Interviewer: The target is a bulb-type lectin domain-containing protein from Pilimelia terevasa, with this sequence: MPKGNTLNAGDSIHAVLVGDRDAHFELKMQSDGNLVFRSYLNNGQNYVCWSIGAKGSGARAVYQNDGNFVVYVGNAAKWASDTAGKGGNSVSIDYSDTWYPGTDLWVGDTRINRGCRVP

The starting design is a 91-residue minibinder: NKELSEEEKARVRRARAELERSFKRLFEFLASSSSSSASVAEFKRLDKELRSLYGRIKRGFEGSARSEVRDFFNYNFSALQKRYFAFLAAQ

A model of the two together, with the target as the first chain:
Amino acid sequence: MPKGNTLNAGDSIHAVLVGDRDAHFELKMQSDGNLVFRSYLNNGQNYVCWSIGAKGSGARAVYQNDGNFVVYVGNAAKWASDTAGKGGNSVSIDYSDTWYPGTDLWVGDTRINRGCRVP
Amino acid sequence: NKELSEEEKARVRRARAELERSFKRLFEFLASSSSSSASVAEFKRLDKELRSLYGRIKRGFEGSARSEVRDFFNYNFSALQKRYFAFLAAQ
Repeated sequence: MPKGNTLNAGDSIHAVLVGDRDAHFELKMQSDGNLVFRSYLNNGQNYVCWSIGAKGSGARAVYQNDGNFVVYVGNAAKWASDTAGKGGNSVSIDYSDTWYPGTDLWVGDTRINRGCRVP
Repeated sequence: NKELSEEEKARVRRARAELERSFKRLFEFLASSSSSSASVAEFKRLDKELRSLYGRIKRGFEGSARSEVRDFFNYNFSALQKRYFAFLAAQ
């Protein structure tokens, strides 16, 4: 997700580790205002690897051009990654170099969560 | 942000070219195959090889050079994932 883009309520970033059981990794802006990074299998097994907690209905996650990743409800900032000026150009789920199989969550050049593993 | 040296830029270009060849192989495989169980198994093997290659390449970089390699990989990998799920759905 490049700078200037928004995850509205219900939107997500998604990656798959294709294998014996396809493992999904998702950063989702939930309708309750929780931004949740999770892994899941098609059979419903899942792990919540990282989340911010529910911030309120109608929240959106904005990756700002200043490099901050911010969750807003209306005009109120409810959570931020505090990554302004820290470099990079995308919010991404990337294969982990320390967990097999697993992924990391990045905001630009800053790793927010390490080692989100397959359930 | 520190600008990359010419040596670092050349290393990034070589890494991207290597990854690009692997992505082309997977895209061509999906374009030329039916979505049989054998084809799905082979795609999974090739995808695992791609991920292993990326892991090795990525460890050779730091800072903004690593971020450039990661951004290149993730752009192409997102497109590959979309193509794979379309391939599965076309049965």

Where does it sit?

Designer: Its second and third helices lie across target strands and loops, meeting a nonpolar patch at Val16, Val18 and Tyr95 and an acidic region around Asp94, Asp97 and Asp109. All structures and binding effects here are computed, not measured.

Interviewer: What does changing the binder's aspartate 47 to asparagine, in helix 2, do?

Designer: It is expected to enhance affinity. The aspartate only grazes the target's Val18, while asparagine hydrogen bonds to that residue's backbone, plausibly because an amide can donate a hydrogen bond. This mutant becomes the working design.

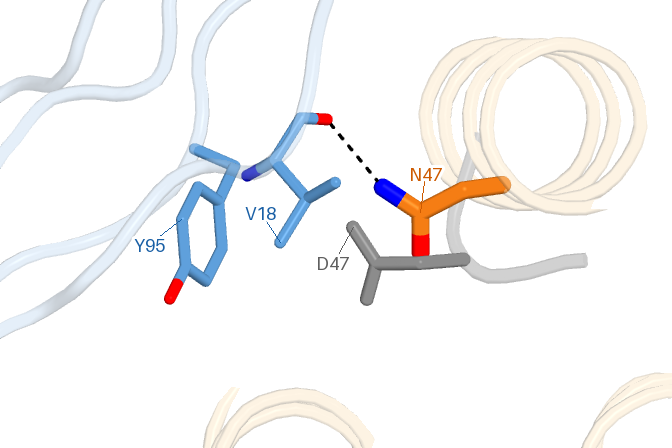
Aspartate 47 to asparagine near the target's Val18 and Tyr95, with the old side chain gray, the new one orange and target residues blue. The close-ups each come from a single predicted structure, whose polar contacts are dashed; the description keeps to bonds found in a majority of the models.

Interviewer: And glycine 55 to alanine, along the same helix?

Designer: Predicted affinity is essentially unchanged. Both residues just brush the target's Asp97, so glycine stays.

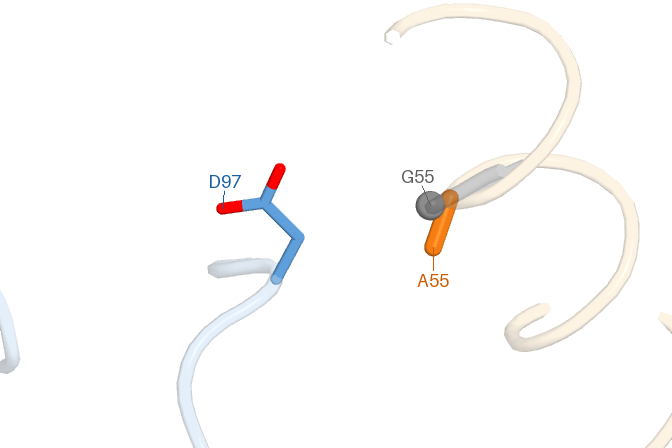
Glycine 55 to alanine beside the target's Asp97.

Interviewer: What about lysine 44 to tryptophan, also in helix 2?

Designer: That is expected to reduce affinity sharply. Lysine lies against the target's Val18 and Gly19, hydrogen bonds to the Gly19 backbone and forms a salt bridge with Asp22. Tryptophan yields no reliable pose, perhaps because it is bulky and uncharged.

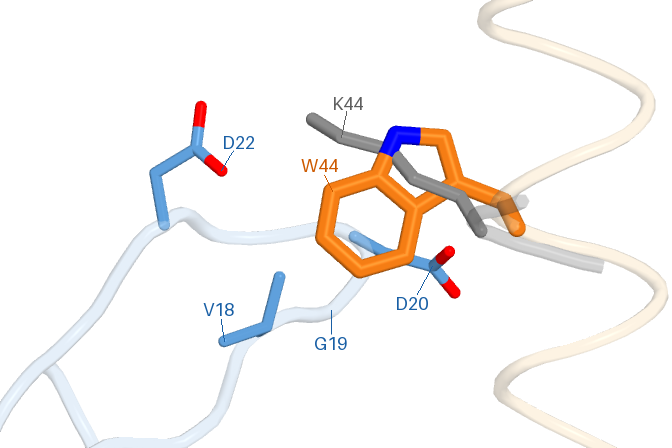
Lysine 44 to tryptophan with target residues Val18, Gly19, Asp20 and Asp22.

Interviewer: Next door, phenylalanine 43 to isoleucine?

Designer: A reduction in affinity is expected. The ring rests on the target's Val18, which the shorter isoleucine hardly reaches. Nearby contacts shift too, and the binder's Lys44 loses its backbone hydrogen bond. Phenylalanine stays.

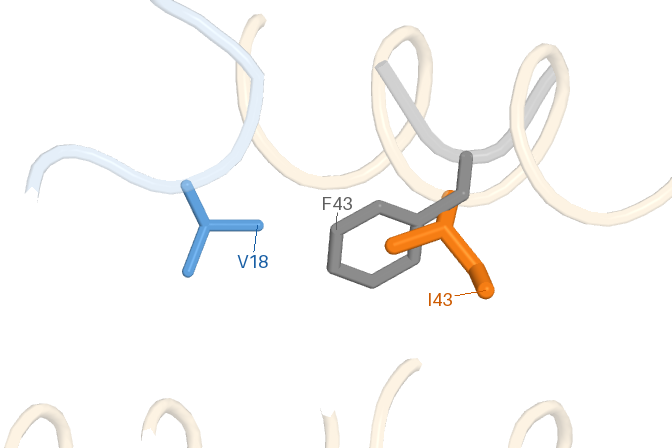
Phenylalanine 43 to isoleucine beside the target's Val18.

Interviewer: In helix 3, how does tyrosine 84 to aspartate fare?

Designer: Affinity is expected to fall steeply. Tyrosine covers the target's Val18, and the mutant has no trustworthy pose. A small, charged group is probably a poor cover for a nonpolar side chain.

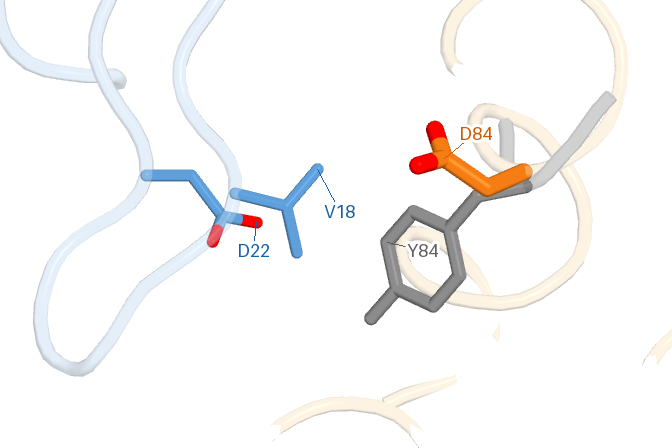
Tyrosine 84 to aspartate, overlaid on the earlier pose, near the target's Val18 and Asp22.

Interviewer: And asparagine 74 to tyrosine, in that helix?

Designer: This mutation is expected to reduce affinity greatly. Asparagine hydrogen bonds to the backbone of the target's Ile93. With tyrosine the placement becomes uncertain, possibly because a ring cannot fit so close to the strand.

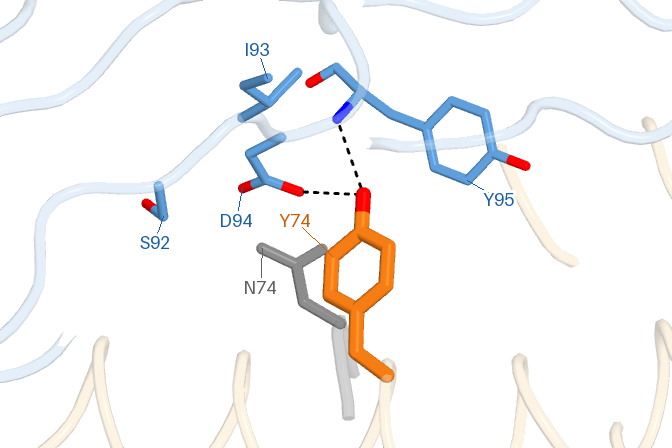
Asparagine 74 to tyrosine by the target's Ser92, Ile93, Asp94 and Tyr95.

Interviewer: What happens with tyrosine 84 to valine?

Designer: A large loss of affinity is expected, and no dependable pose emerges. Valine is nonpolar yet fares like aspartate, suggesting that covering the target's Val18 takes the ring's reach and breadth.

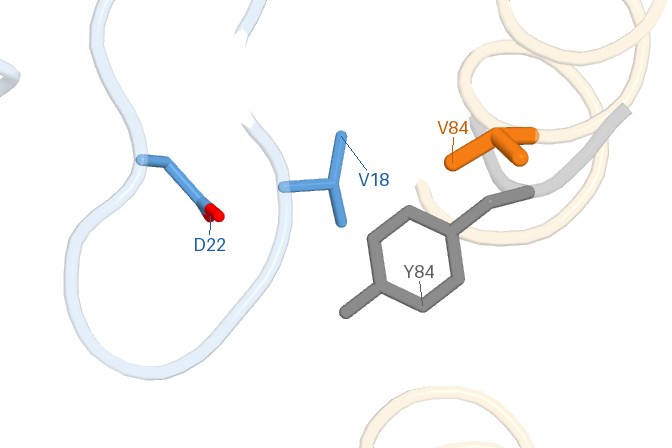
Tyrosine 84 to valine near the target's Val18 and Asp22.

Interviewer: How about asparagine 47 to glutamine?

Designer: It is expected to reduce affinity severely, leaving the binding arrangement unresolved. Glutamine keeps the amide but adds a carbon, so the hydrogen bond to the target's Val18 backbone seems to need the right length as well as the right chemistry.

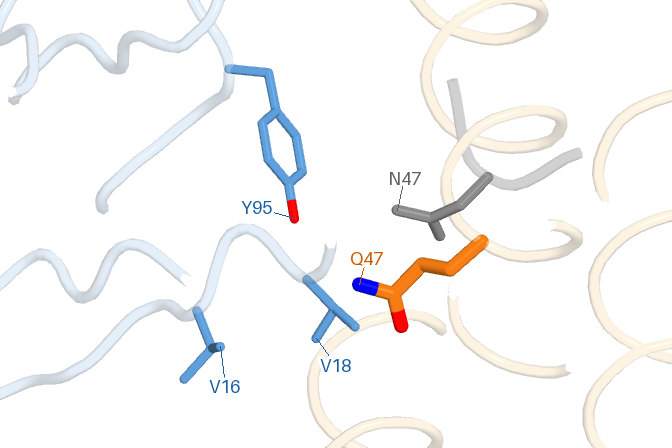
Asparagine 47 to glutamine with the target's Val16, Val18 and Tyr95.

Interviewer: Back in helix 3, arginine 70 to valine?

Designer: Expect much lower affinity. Arginine stretches over the target's Asp94 and Trp106 and hydrogen bonds to Ser92 and the Gly108 backbone. Valine, short and without side-chain donors, gives no credible pose.

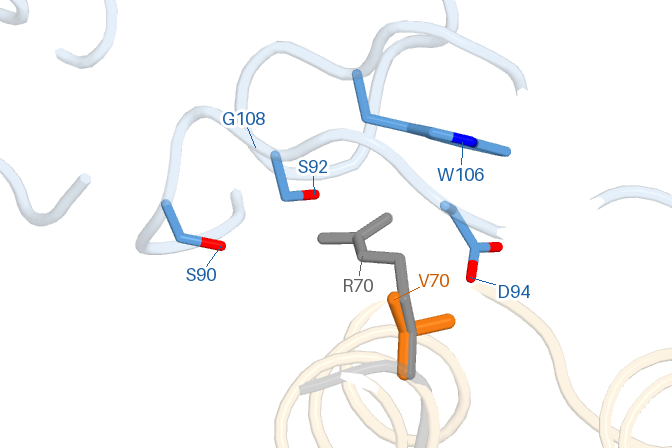
Arginine 70 to valine, overlaid on the earlier pose, with the target's Ser90, Ser92, Asp94, Trp106 and Gly108.

Interviewer: What of serine 52 to glycine, in helix 2?

Designer: Little change in affinity is expected. Neither residue keeps hold of the target, although the binder's Arg70 loses contact with the target's Trp106. Serine is retained.

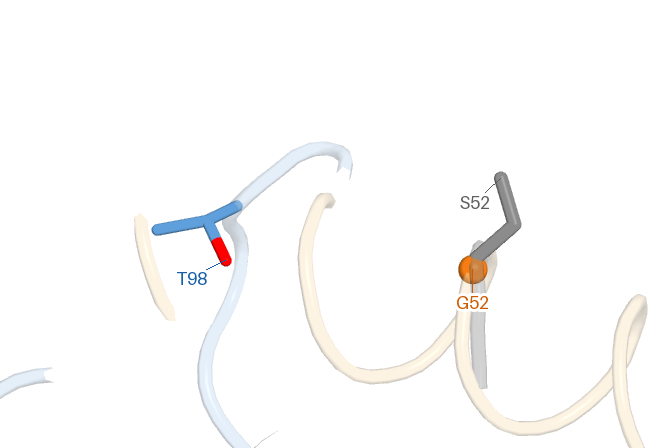
Serine 52 to glycine near the target's Thr98.

Interviewer: And phenylalanine 77 to leucine, in helix 3?

Designer: That is expected to enhance affinity. Both sit against the target's Tyr95, but with leucine the binder's Arg51 and Tyr54 also settle onto it, and Arg51 trades the target's Leu17 for Tyr100. The smaller side chain may give them room. This mutant is now the working design.

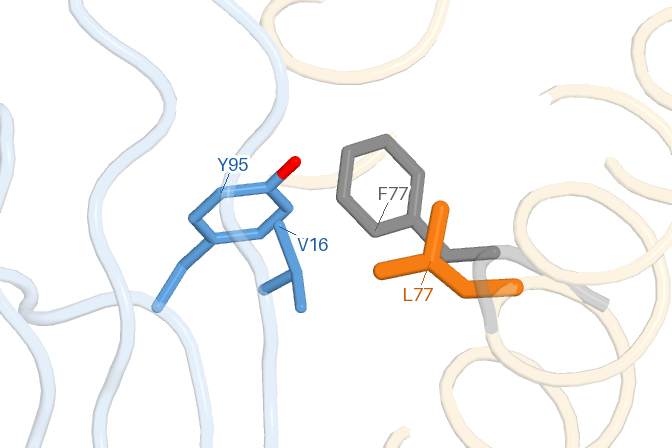
Phenylalanine 77 to leucine with the target's Val16 and Tyr95.

Interviewer: What does arginine 70 to glutamate do?

Designer: It is expected to reduce affinity drastically, with no convincing pose. Like valine, glutamate lacks arginine's reach and donors for the target's Ser92 and Gly108, and its charge probably also repels the target's Asp94.

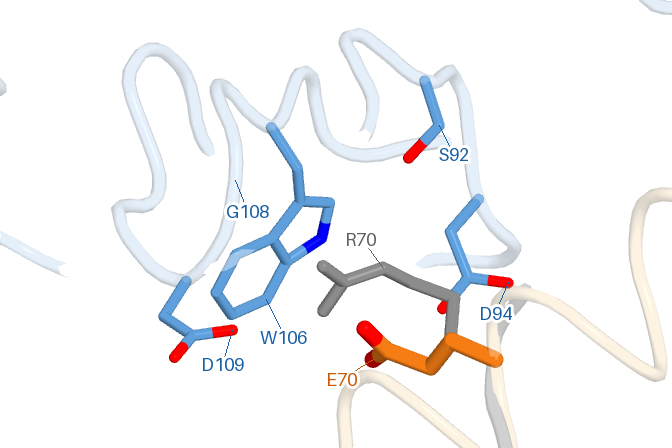
Arginine 70 to glutamate, overlaid on the earlier pose, with the target's Ser92, Asp94, Trp106, Gly108 and Asp109.

Interviewer: One helical turn away, serine 67 to aspartate?

Designer: Here a major drop in affinity is expected. Serine hydrogen bonds to the target's Asp109, while the mutant cannot be placed with confidence. Swapping a donor for a like charge is the likely cause.

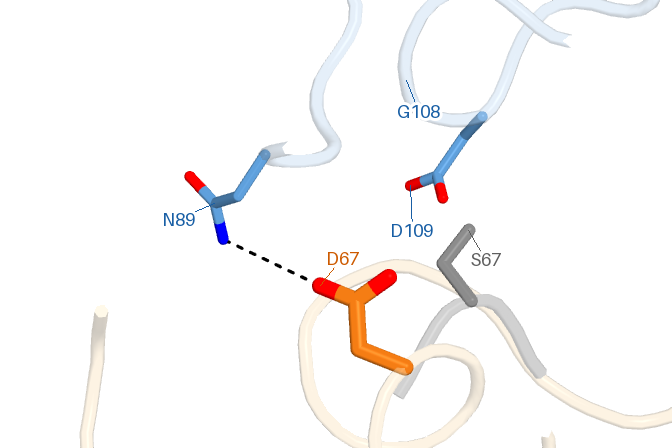
Serine 67 to aspartate near the target's Asn89, Gly108 and Asp109.

Interviewer: Further along helix 3, glutamine 81 to asparagine?

Designer: Enhanced affinity is expected. Asparagine keeps the hydrogen bond to the target's Val16 backbone but gives up glutamine's packing against Val16 and Val18, and the binder's Leu77 slips off the target's Tyr95. These contacts do not explain the gain. Asn81 joins the working design.

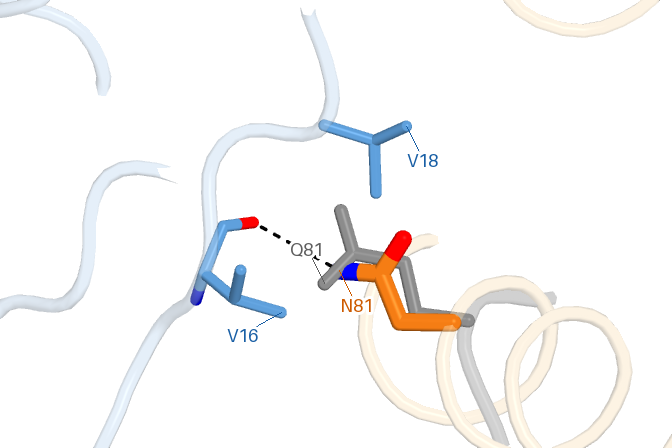
Glutamine 81 to asparagine beside the target's Val16 and Val18.

Interviewer: How does glycine 55 to alanine behave in this background?

Designer: Affinity is again expected to hold level. Neither residue makes lasting contact with the target, and glycine remains.

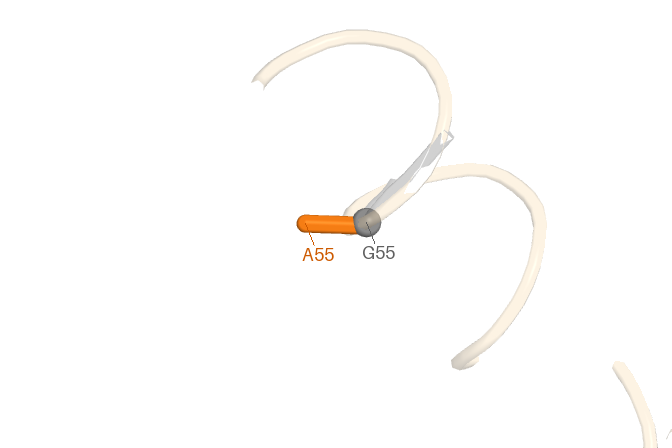
Glycine 55 to alanine, with no target residue close enough to draw.

Interviewer: What about asparagine 74 to lysine?

Designer: It is expected to reduce affinity heavily. Asparagine now hydrogen bonds to the target's Asp94, whereas lysine leans on Ser92. The binder's Ser64 and Asp71 also lose their hydrogen bonds to the target's Asp109 and Ser90. As with tyrosine, size may be the trouble, even with a complementary charge.

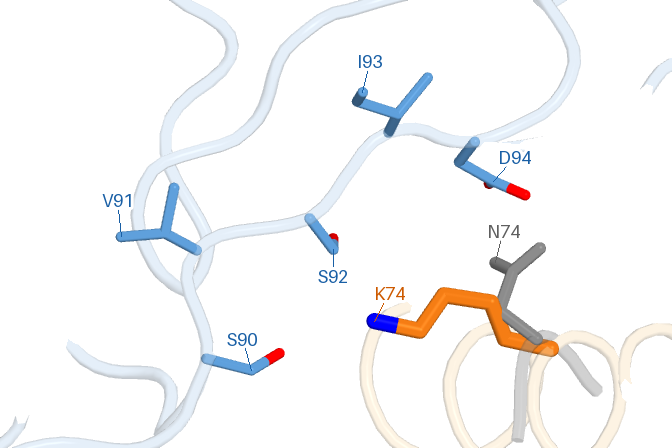
Asparagine 74 to lysine along the target's Ser90 through Asp94.

Interviewer: And asparagine 74 to threonine?

Designer: Expected affinity is about the same. Threonine nestles against the target's Asp94 instead of hydrogen bonding to it, suggesting that compactness matters more than that bond. Asparagine stays.

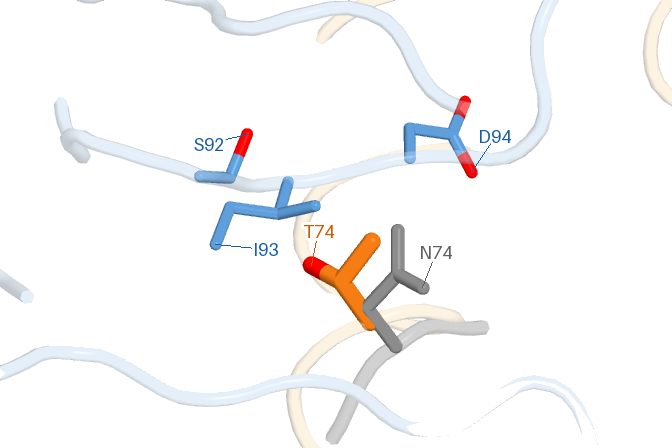
Asparagine 74 to threonine by the target's Ser92, Ile93 and Asp94.

Interviewer: Late in helix 3, phenylalanine 85 to leucine?

Designer: No real shift in affinity is expected. The ring contacts the target's Val16 and Asp22, while leucine only skims His14, Val16 and His24. The binder's Lys44 gains bonds to the target's Asp20 backbone and Asp22, and its Asn47 trades a hydrogen bond for packing on the target's Val18. The changes may cancel, and phenylalanine is kept.

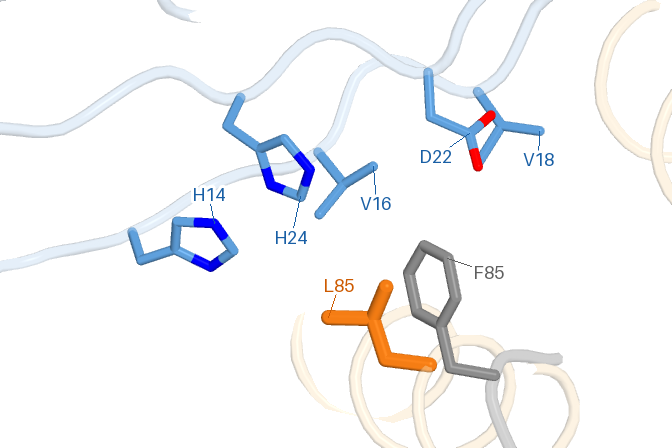
Phenylalanine 85 to leucine with the target's His14, Val16, Val18, Asp22 and His24.

Interviewer: Which design is best overall?

Designer: The one combining aspartate 47 to asparagine, phenylalanine 77 to leucine and glutamine 81 to asparagine. It has a confidently modelled interface and is expected to bind far better than the start: NKELSEEEKARVRRARAELERSFKRLFEFLASSSSSSASVAEFKRLNKELRSLYGRIKRGFEGSARSEVRDFFNYNLSALNKRYFAFLAAQ

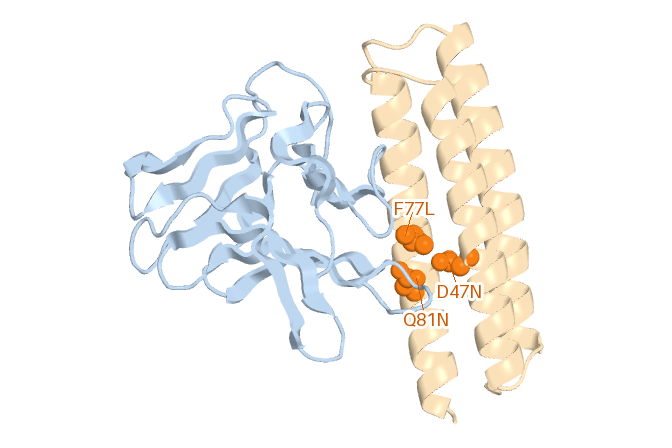
The final complex, with the target pale blue, the binder pale orange and side chains that differ from the start as orange spheres.

Interviewer: So what does this target want from a binder?

Designer: Around the target's Val16 and Val18, the predictions favor aromatic rings at binder positions 43 and 84, lysine at 44, and asparagines at 47 and 81 that bond to the target's backbone. Near the target's Tyr95, they prefer leucine to phenylalanine at binder position 77.

On the acidic side, they favor the binder's long, positive Arg70, a small donor at 67 and a compact residue at 74. The binder's Arg51, Tyr54, Lys58, Arg66 and Phe73 also hold the target's Asp94 to Tyr100 stretch, though none is varied here. Binder positions 52, 55 and 85 tolerate the modest swaps tried.

The predictions argue against negative charge at binder positions 67 and 70, small replacements at 43, 70 and 84, and larger side chains at 44, 47 and 74.